# Fitting an antibody Fv to a DUF2442 domain protein from Thiodictyon

The target, a DUF2442 domain-containing protein from Thiodictyon: MTGSVKGKAVHFDDRFLHVELEDGRIISTPMLWYTDLQSATMRELKNCVFICHGTGIEWPDLDYHLSIESMLAFHSERQAA

The starting antibody Fv: VH: QVQLQQSGPELVRPGASVKMSCKASGYNFTSGRVHWVKQRPGQALEWIGMIAVRREIVTLNQKFRGKATLNVDKSSNTAYMQLSSLTSEDSAVYYCARLSPSTGYWGQGTTLTVSS VL: DIQMTQSPASLSASVGETVTITCRASENIGGFLTWYQQKQGKSPQLLVYNADNLAEGVPSRFSGSGSGTQFSLKINSLQPEDFGGYFCQHPGEKMFTFGGGTKLEVK

In silico complex, binder last:
Amino acid sequence: MTGSVKGKAVHFDDRFLHVELEDGRIISTPMLWYTDLQSATMRELKNCVFICHGTGIEWPDLDYHLSIESMLAFHSERQAA
Amino acid sequence: QVQLQQSGPELVRPGASVKMSCKASGYNFTSGRVHWVKQRPGQALEWIGMIAVRREIVTLNQKFRGKATLNVDKSSNTAYMQLSSLTSEDSAVYYCARLSPSTGYWGQGTTLTVSS
Amino acid sequence: DIQMTQSPASLSASVGETVTITCRASENIGGFLTWYQQKQGKSPQLLVYNADNLAEGVPSRFSGSGSGTQFSLKINSLQPEDFGGYFCQHPGEKMFTFGGGTKLEVK
């Protein structure tokens, strides 16, 4: 049985996006992967909510979202900054 | 309160280009994105692409590369789409929209008719 | 690219009936599915977001369900104003995809 990865908290620092999961893991991915987040103000970045039963994160001011499961997968397109 | 007001209907000849507009109000246009969607009569919706306004980053459906060009004018809160090398297959209603997993605001549509 | 397969393409029903429309995703999309209503000649109107959240102002006779690859829109006790078009939409990171649509007609 596999289920979707669910987040419970989001944190930022100058290098990483951190998502704390309900199962106790923390996923950290480089902020450089997220072009839309790089140009956002701190107020816009902090205004984020979990969506889709905790499997996604949305930034309403930016019209941007990501799936938490996508943070676990390597995508060569995300290495460009 | 979010409103997307699109330009009026267009009647054009094959081979021409057309530019249509979408004026946004009721939200922070610059921080958001504008989507464009095609709907031929009696047909399903087709996503054309989107433009992230602040950095003017365009993402297009591969089907529309070379056909559609997306631009914005931040000072007037207006998005533009240009369609080139028009054929009868381009006759459709075109919507601009503000889309996310939790929102969906649509303009009223611009009807494009391509006829000889 | 993720494909959305919507069924049925058309549906006839009477006022007061309950109907269900389905969408299937070609791969697991979690809860990233939106339902719209579209009356002929009009822009789409949001019904359900995040698979099962009812949009503001939408009557409670509408409900969405599902996750992963299988999703449904249910309309209980159809009203005359419910006849028209319905479609699902998946908001991907780089590609937004739409189901083929369902035309709900009065019997």

The site centred on target strands carrying Ile51, Glu58 and the run from Asp63 to Ser67, with helical Asp36, Glu44 and Arg78 around them. The heavy chain (HC) met a largely acidic surface with arginines and serines. The light chain (LC) laid phenylalanines against His65 and its surroundings and paired a glutamate with Arg78.

All structures and binding effects described here came from a prediction model, and none from laboratory measurement. Binder residues carry an HC or LC prefix and are numbered sequentially along each chain, not by an antibody scheme; residues without a prefix are the target's. Each round modified the running best, initially the starting Fv, and was judged against it.

## HC CDR3 beside Glu58 and Ile51

Round 1 introduced HC Ser102Lys, which was predicted to be about neutral. The serine's hydrogen bond to Glu58 became a salt bridge, but HC Arg98 lost its own salt bridge to Asp63. One ion pair may simply have offset the other.

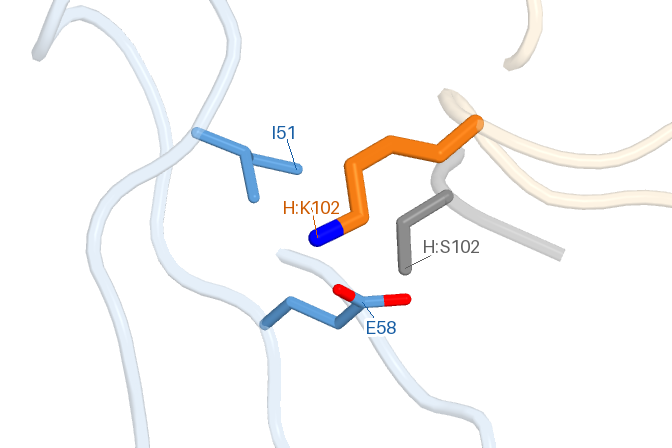
HC Ser102Lys near Ile51 and Glu58, with the old side chain in gray, the new one in orange and target residues in blue. Each close-up shows one of several predicted models, with close polar atoms joined by dashes; the text follows the consensus of the predictions, so the two can differ.

In round 2, HC Ser102Val left predicted affinity essentially unchanged. Valine, with no hydroxyl to offer Glu58, packed against Ile51 instead. The position apparently could use either a polar or a nonpolar neighbour.

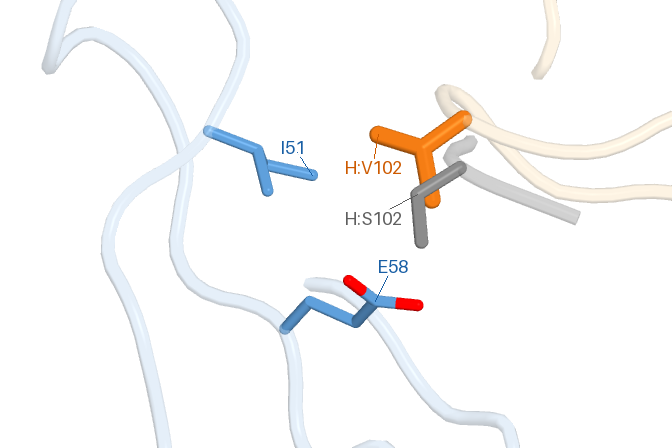
HC Ser102Val with Ile51 and Glu58.

Round 3 tried HC Ser102Glu, again with no appreciable predicted gain or loss. The pose shifted, and the glutamate lay against Ile51 and Cys52, hydrogen bonding to the Cys52 backbone. Neither it nor HC Ser100 now bonded to Glu58. Basic, nonpolar and acidic replacements had all been tolerated without benefit, so serine stayed.

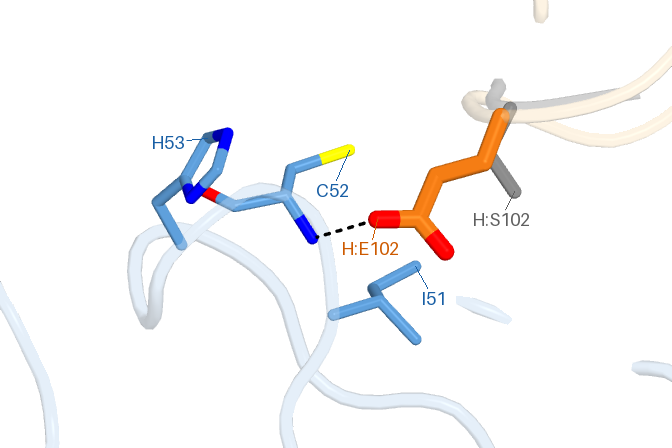
HC Ser102Glu with Ile51, Cys52 and His53, the old binder superimposed on the new pose.

## The loops along Asp63 and His65

Round 4 combined HC Ser31Asp with HC Gly32Glu and was predicted to impair binding. The serine's hydrogen bond to the Asp61 backbone disappeared. Where glycine had only grazed the target, glutamate pressed its negative charge against Asp63, which also lost its salt bridge with HC Arg98. Repulsion was a plausible cause, although the two mutations were not separated.

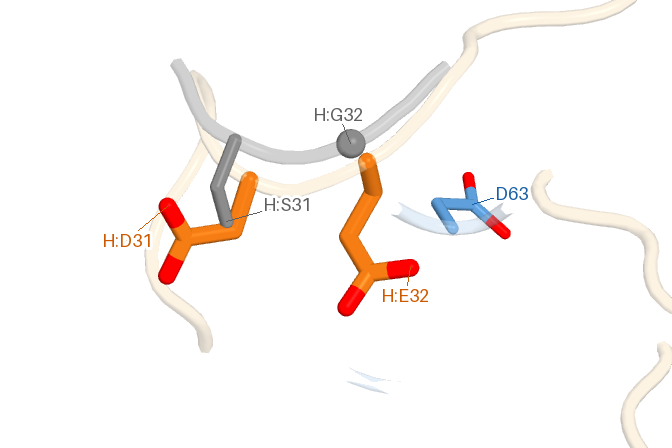
HC Ser31Asp and HC Gly32Glu near Asp63, the old binder superimposed on the new pose.

With HC Pro101Tyr and LC Glu93Gly, round 5 gave lower predicted affinity. Tyrosine kept the proline's contacts with Ile51 and His65 and also reached Glu58. Glycine, however, gave up everything the glutamate had supplied: the Arg78 salt bridge, packing on Leu66, and hydrogen bonds to Ser70 and the Ser67 backbone. That loss may have dominated, but the bulkier tyrosine could also have contributed.

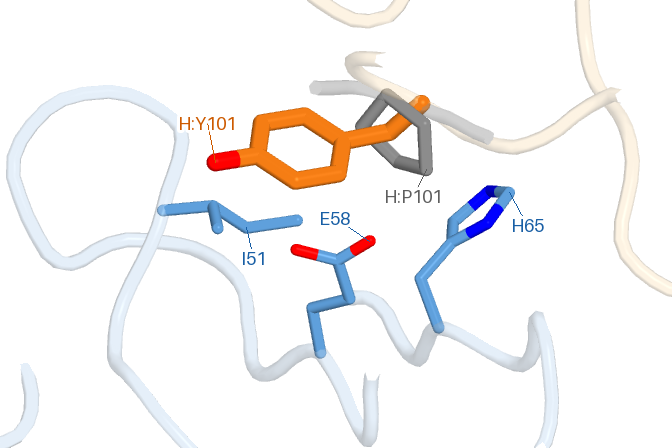
HC Pro101Tyr with Ile51, Glu58 and His65.

LC Phe32Glu, in round 6, was predicted to make little difference. The CDR1 phenylalanine had covered Ile51, Cys52, Thr55, Gly56, His65 and Ser67, whereas glutamate touched only Cys52. The contacts did not explain why so much packing could be spared. Phenylalanine was retained.

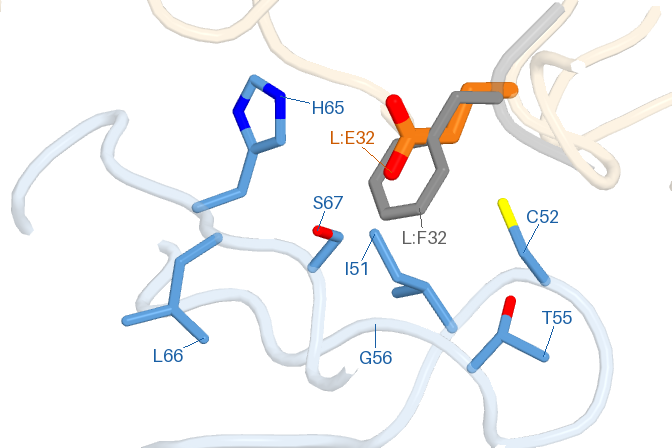
LC Phe32Glu with Ile51, Cys52, Thr55, Gly56 and the stretch from His65 to Ser67.

Round 7 made the single mutation HC Gly32Asp, and the design was less likely to bind, by the model. No reliable pose emerged, so new contacts could not be read. Glycine had sat beside Asp61, Leu62 and Asp63, where an added carboxylate would probably be both crowded and repelled.

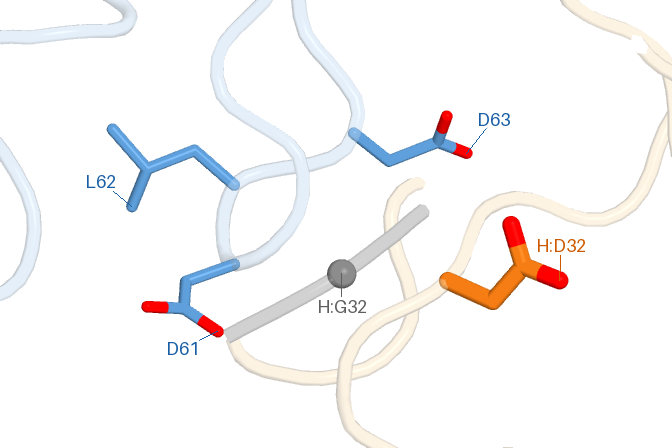
HC Gly32Asp with Asp61, Leu62 and Asp63.

Pairing HC Gly32Glu with LC Gly92Tyr in round 8 brought a large predicted loss. The model could not place the Fv with confidence. Both glycines had lain just at the target surface, the LC one beside His65, and may have had little room for side chains. Every design with an acid at HC position 32 had now fared worse, but the tyrosine's share remained unknown.

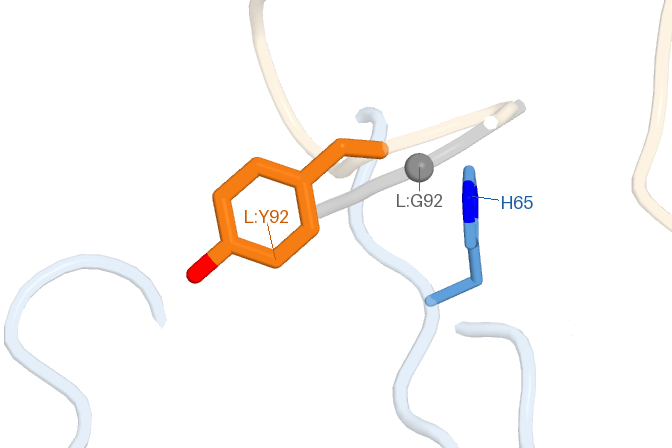
LC Gly92Tyr beside His65.

In round 9, HC Arg98Ser together with LC Phe32His was predicted to be strongly deleterious. Again the pose was uncertain. The arginine had formed a salt bridge with Asp63 and a hydrogen bond to the Pro60 backbone, and serine would be too short to replace it. Because LC position 32 had tolerated glutamate, the arginine was the likelier cause, though histidine was never tested alone.

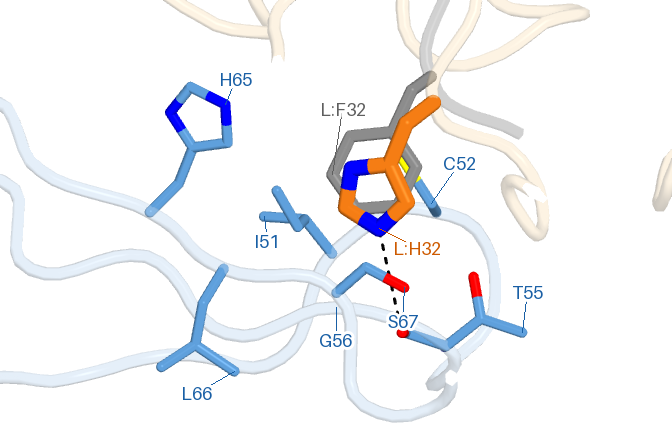
LC Phe32His with Ile51, Cys52, Thr55, Gly56 and the stretch from His65 to Ser67.

## The rim of the site

Round 10 tested LC Asn50Lys, and predicted affinity fell. The CDR2 asparagine had rested on Cys52; lysine reached Ile51 as well but found no acidic partner. LC Phe32 lost touch with Thr55, and LC Phe96 with His65. An unpaired charge against a nonpolar patch may have cost more than the extra packing returned.

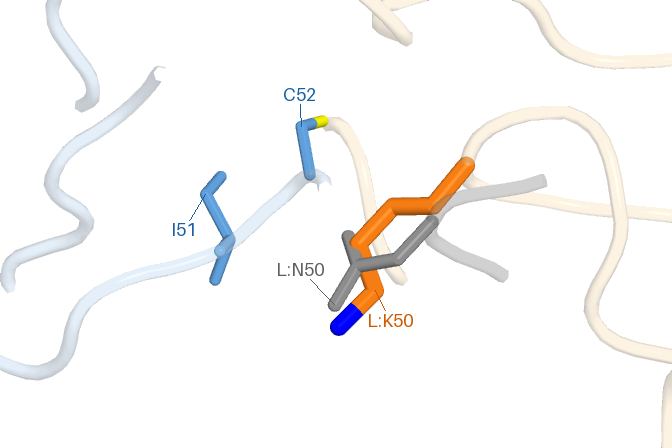
LC Asn50Lys with Ile51 and Cys52.

LC Asn28Val followed in round 11 and was neutral, by the model. The CDR1 asparagine had only brushed Ser4, and valine made no lasting contact, as suited a peripheral position. The running best was still the starting Fv.

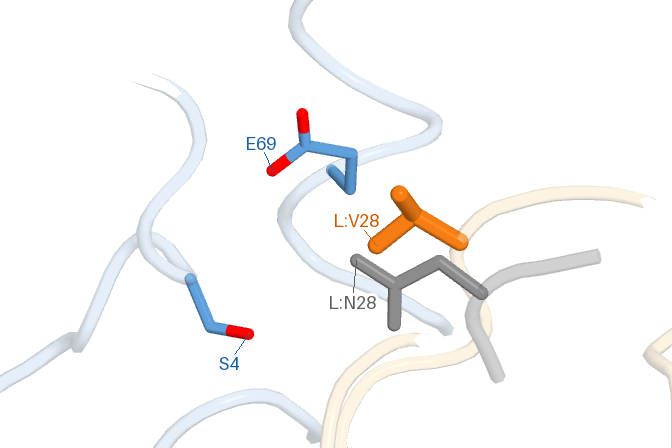
LC Asn28Val near Ser4 and Glu69.

Round 12 introduced HC Ile57Val, which was predicted to improve binding. The CDR2 isoleucine had scarcely reached Thr35, and valine, one carbon smaller, made no persistent contact. Elsewhere, LC Phe32 came away from Thr55. These changes offered no clear reason for the gain, but the design became the running best.

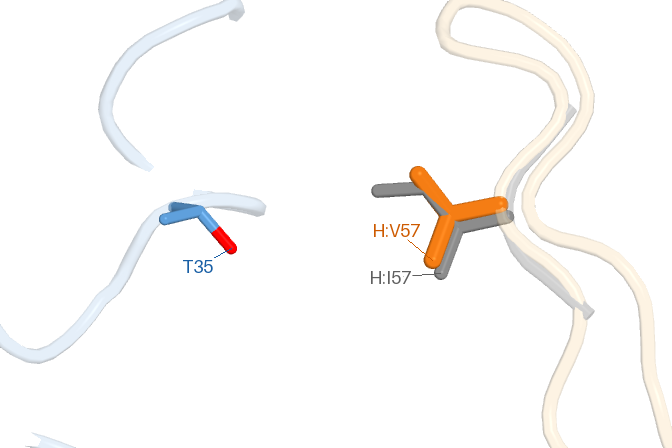
HC Ile57Val near Thr35.

## The acidic surface around Asp63, Glu44 and Asp36

In round 13, HC Thr103Lys raised predicted affinity and was carried forward alongside HC Val57. Threonine at this CDR3 position had not engaged the target. The longer lysine formed a salt bridge with Asp63 and a hydrogen bond to the Pro60 backbone, joining HC Arg98 on the same partners. Its charge suited the surface, though the gain could also have reflected removal of the β-branched threonine.

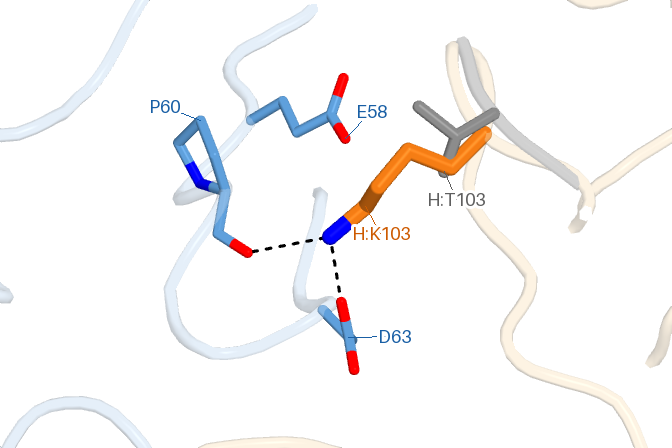
HC Thr103Lys with Glu58, Pro60 and Asp63.

Round 14 combined HC Arg54Tyr and HC Pro101Trp, and predicted affinity dropped sharply. The CDR2 arginine had paired with Glu44 and bonded to the Ser39 backbone, while tyrosine held no steady contact. Tryptophan kept Ile51 and His65, added Cys52 and hydrogen bonded to Glu58, but HC Arg98 lost its bond to Pro60. Either the missing ion pair or a bulky ring replacing the rigid proline might have been responsible.

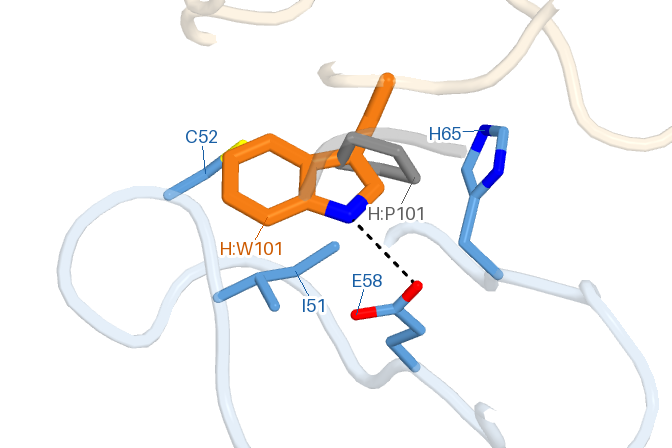
HC Pro101Trp with Ile51, Cys52, Glu58 and His65.

HC Arg33Tyr and HC Arg55Lys, made together in round 15, were predicted to impair binding. At CDR1 position 33, the salt bridge to Asp36 became a neutral hydrogen bond and packing on Tyr64 was lost, while the backbone bond to Asp63 survived. The CDR2 lysine lay on Ser39 just as arginine had. The lost charge beside Asp36 was therefore the more evident suspect, though it was not isolated.

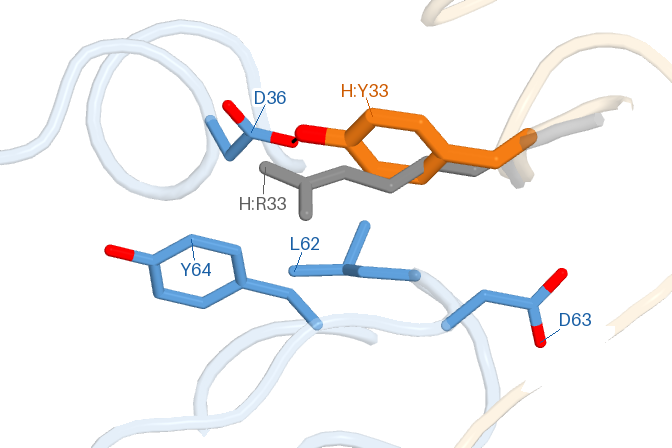
HC Arg33Tyr with Asp36, Leu62, Asp63 and Tyr64.

Round 16 paired HC Arg33Lys with LC Lys94Tyr for a predicted gain, and both mutations entered the running best. HC Lys33 preserved the Asp36 salt bridge and the backbone bond to Asp63 but no longer touched Tyr64. In LC CDR3, a lysine that had merely skimmed Gln79 gave way to a ring that packed on Tyr64, Glu77 and Arg78 and hydrogen bonded to Asp36.

Around them, HC Arg55 gained a salt bridge to Asp36, HC Val57 reached Ala80, and LC Glu93 exchanged its hydrogen bonds to Ser67 and Ser70 for one to Tyr64. The smaller lysine may have made room for the tyrosine, so the credit belonged to the pair.

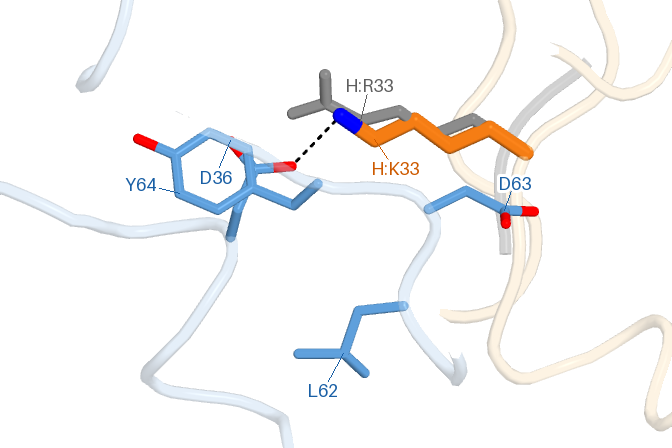
HC Arg33Lys with Asp36, Leu62, Asp63 and Tyr64.

In round 17, HC Lys103Asn was predicted to be roughly neutral, and lysine was kept. Asparagine made neither the Asp63 salt bridge nor the Pro60 hydrogen bond, and HC Val57 drew away from Ala80. The lysine's contacts were thus dispensable in this background, a reason not to attribute the earlier gain to charge alone.

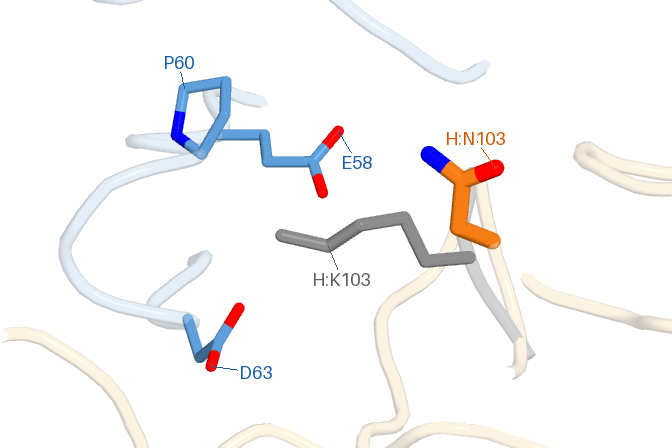
HC Lys103Asn with Glu58, Pro60 and Asp63.

Round 18 combined the reversion HC Lys33Arg with HC Arg55Asn, making the design less likely to bind, by the model. The restored arginine kept the Asp36 salt bridge and regained Tyr64. Asparagine only grazed Thr35, Asp36 and Ser39, where HC Arg55 had packed closely and paired with Asp36. LC Gly92 also lost a backbone bond to His65. Weaker engagement of Asp36 was a reasonable explanation, but the reversion could have contributed.

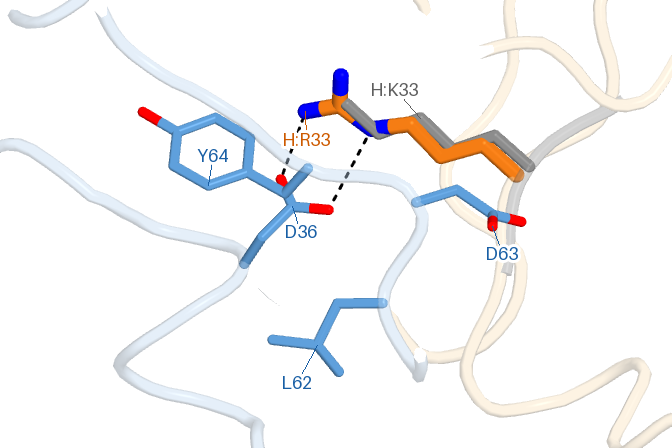
HC Lys33Arg with Asp36, Leu62, Asp63 and Tyr64.

## What the target wants from a binder

The best design overall came from round 16 and carried HC Arg33Lys, HC Ile57Val, HC Thr103Lys and LC Lys94Tyr. Its interface was modelled with confidence, and it was predicted to bind far better than the starting Fv.

Its sequence: VH: QVQLQQSGPELVRPGASVKMSCKASGYNFTSGKVHWVKQRPGQALEWIGMIAVRREVVTLNQKFRGKATLNVDKSSNTAYMQLSSLTSEDSAVYYCARLSPSKGYWGQGTTLTVSS VL: DIQMTQSPASLSASVGETVTITCRASENIGGFLTWYQQKQGKSPQLLVYNADNLAEGVPSRFSGSGSGTQFSLKINSLQPEDFGGYFCQHPGEYMFTFGGGTKLEVK

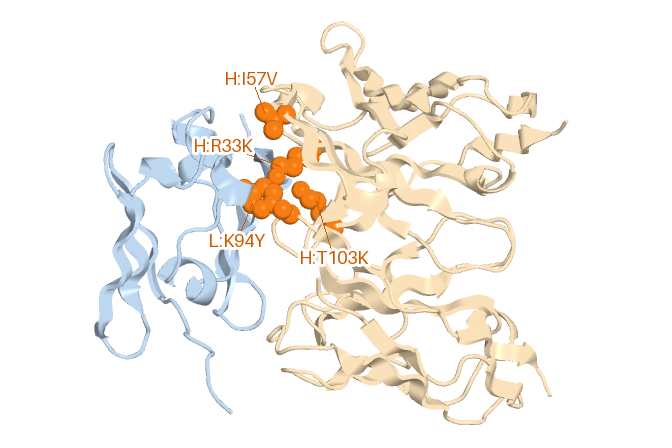
The whole final complex, with the target in pale blue, the binder in pale orange and side chains that differ from the start as orange spheres.

The predictions favored long, basic HC side chains facing the target's acids: HC Lys33 and HC Arg55 at Asp36, HC Arg54 at Glu44, and HC Arg98 at Asp63. Support for each came from contacts and paired mutations. At HC position 103, lysine outperformed threonine, although asparagine later served about as well. The smaller valine was preferred to isoleucine at HC position 57.

On the LC side, the predictions favored an acid at position 93 opposite Arg78, and tyrosine at position 94 against Tyr64 in company with HC Lys33. Designs that kept compact HC Pro101 and LC Gly92 beside His65 did better, though neither was changed alone. HC position 102 and LC positions 28 and 32 tolerated the single substitutions tried.

The model disfavored an acid in place of HC Gly32, lysine at LC position 50, and combinations that put large rings beside His65 or removed a charge paired with the target. Extra contacts did not reliably help, and the safer course was to preserve the ion pairs while leaving close approaches uncrowded.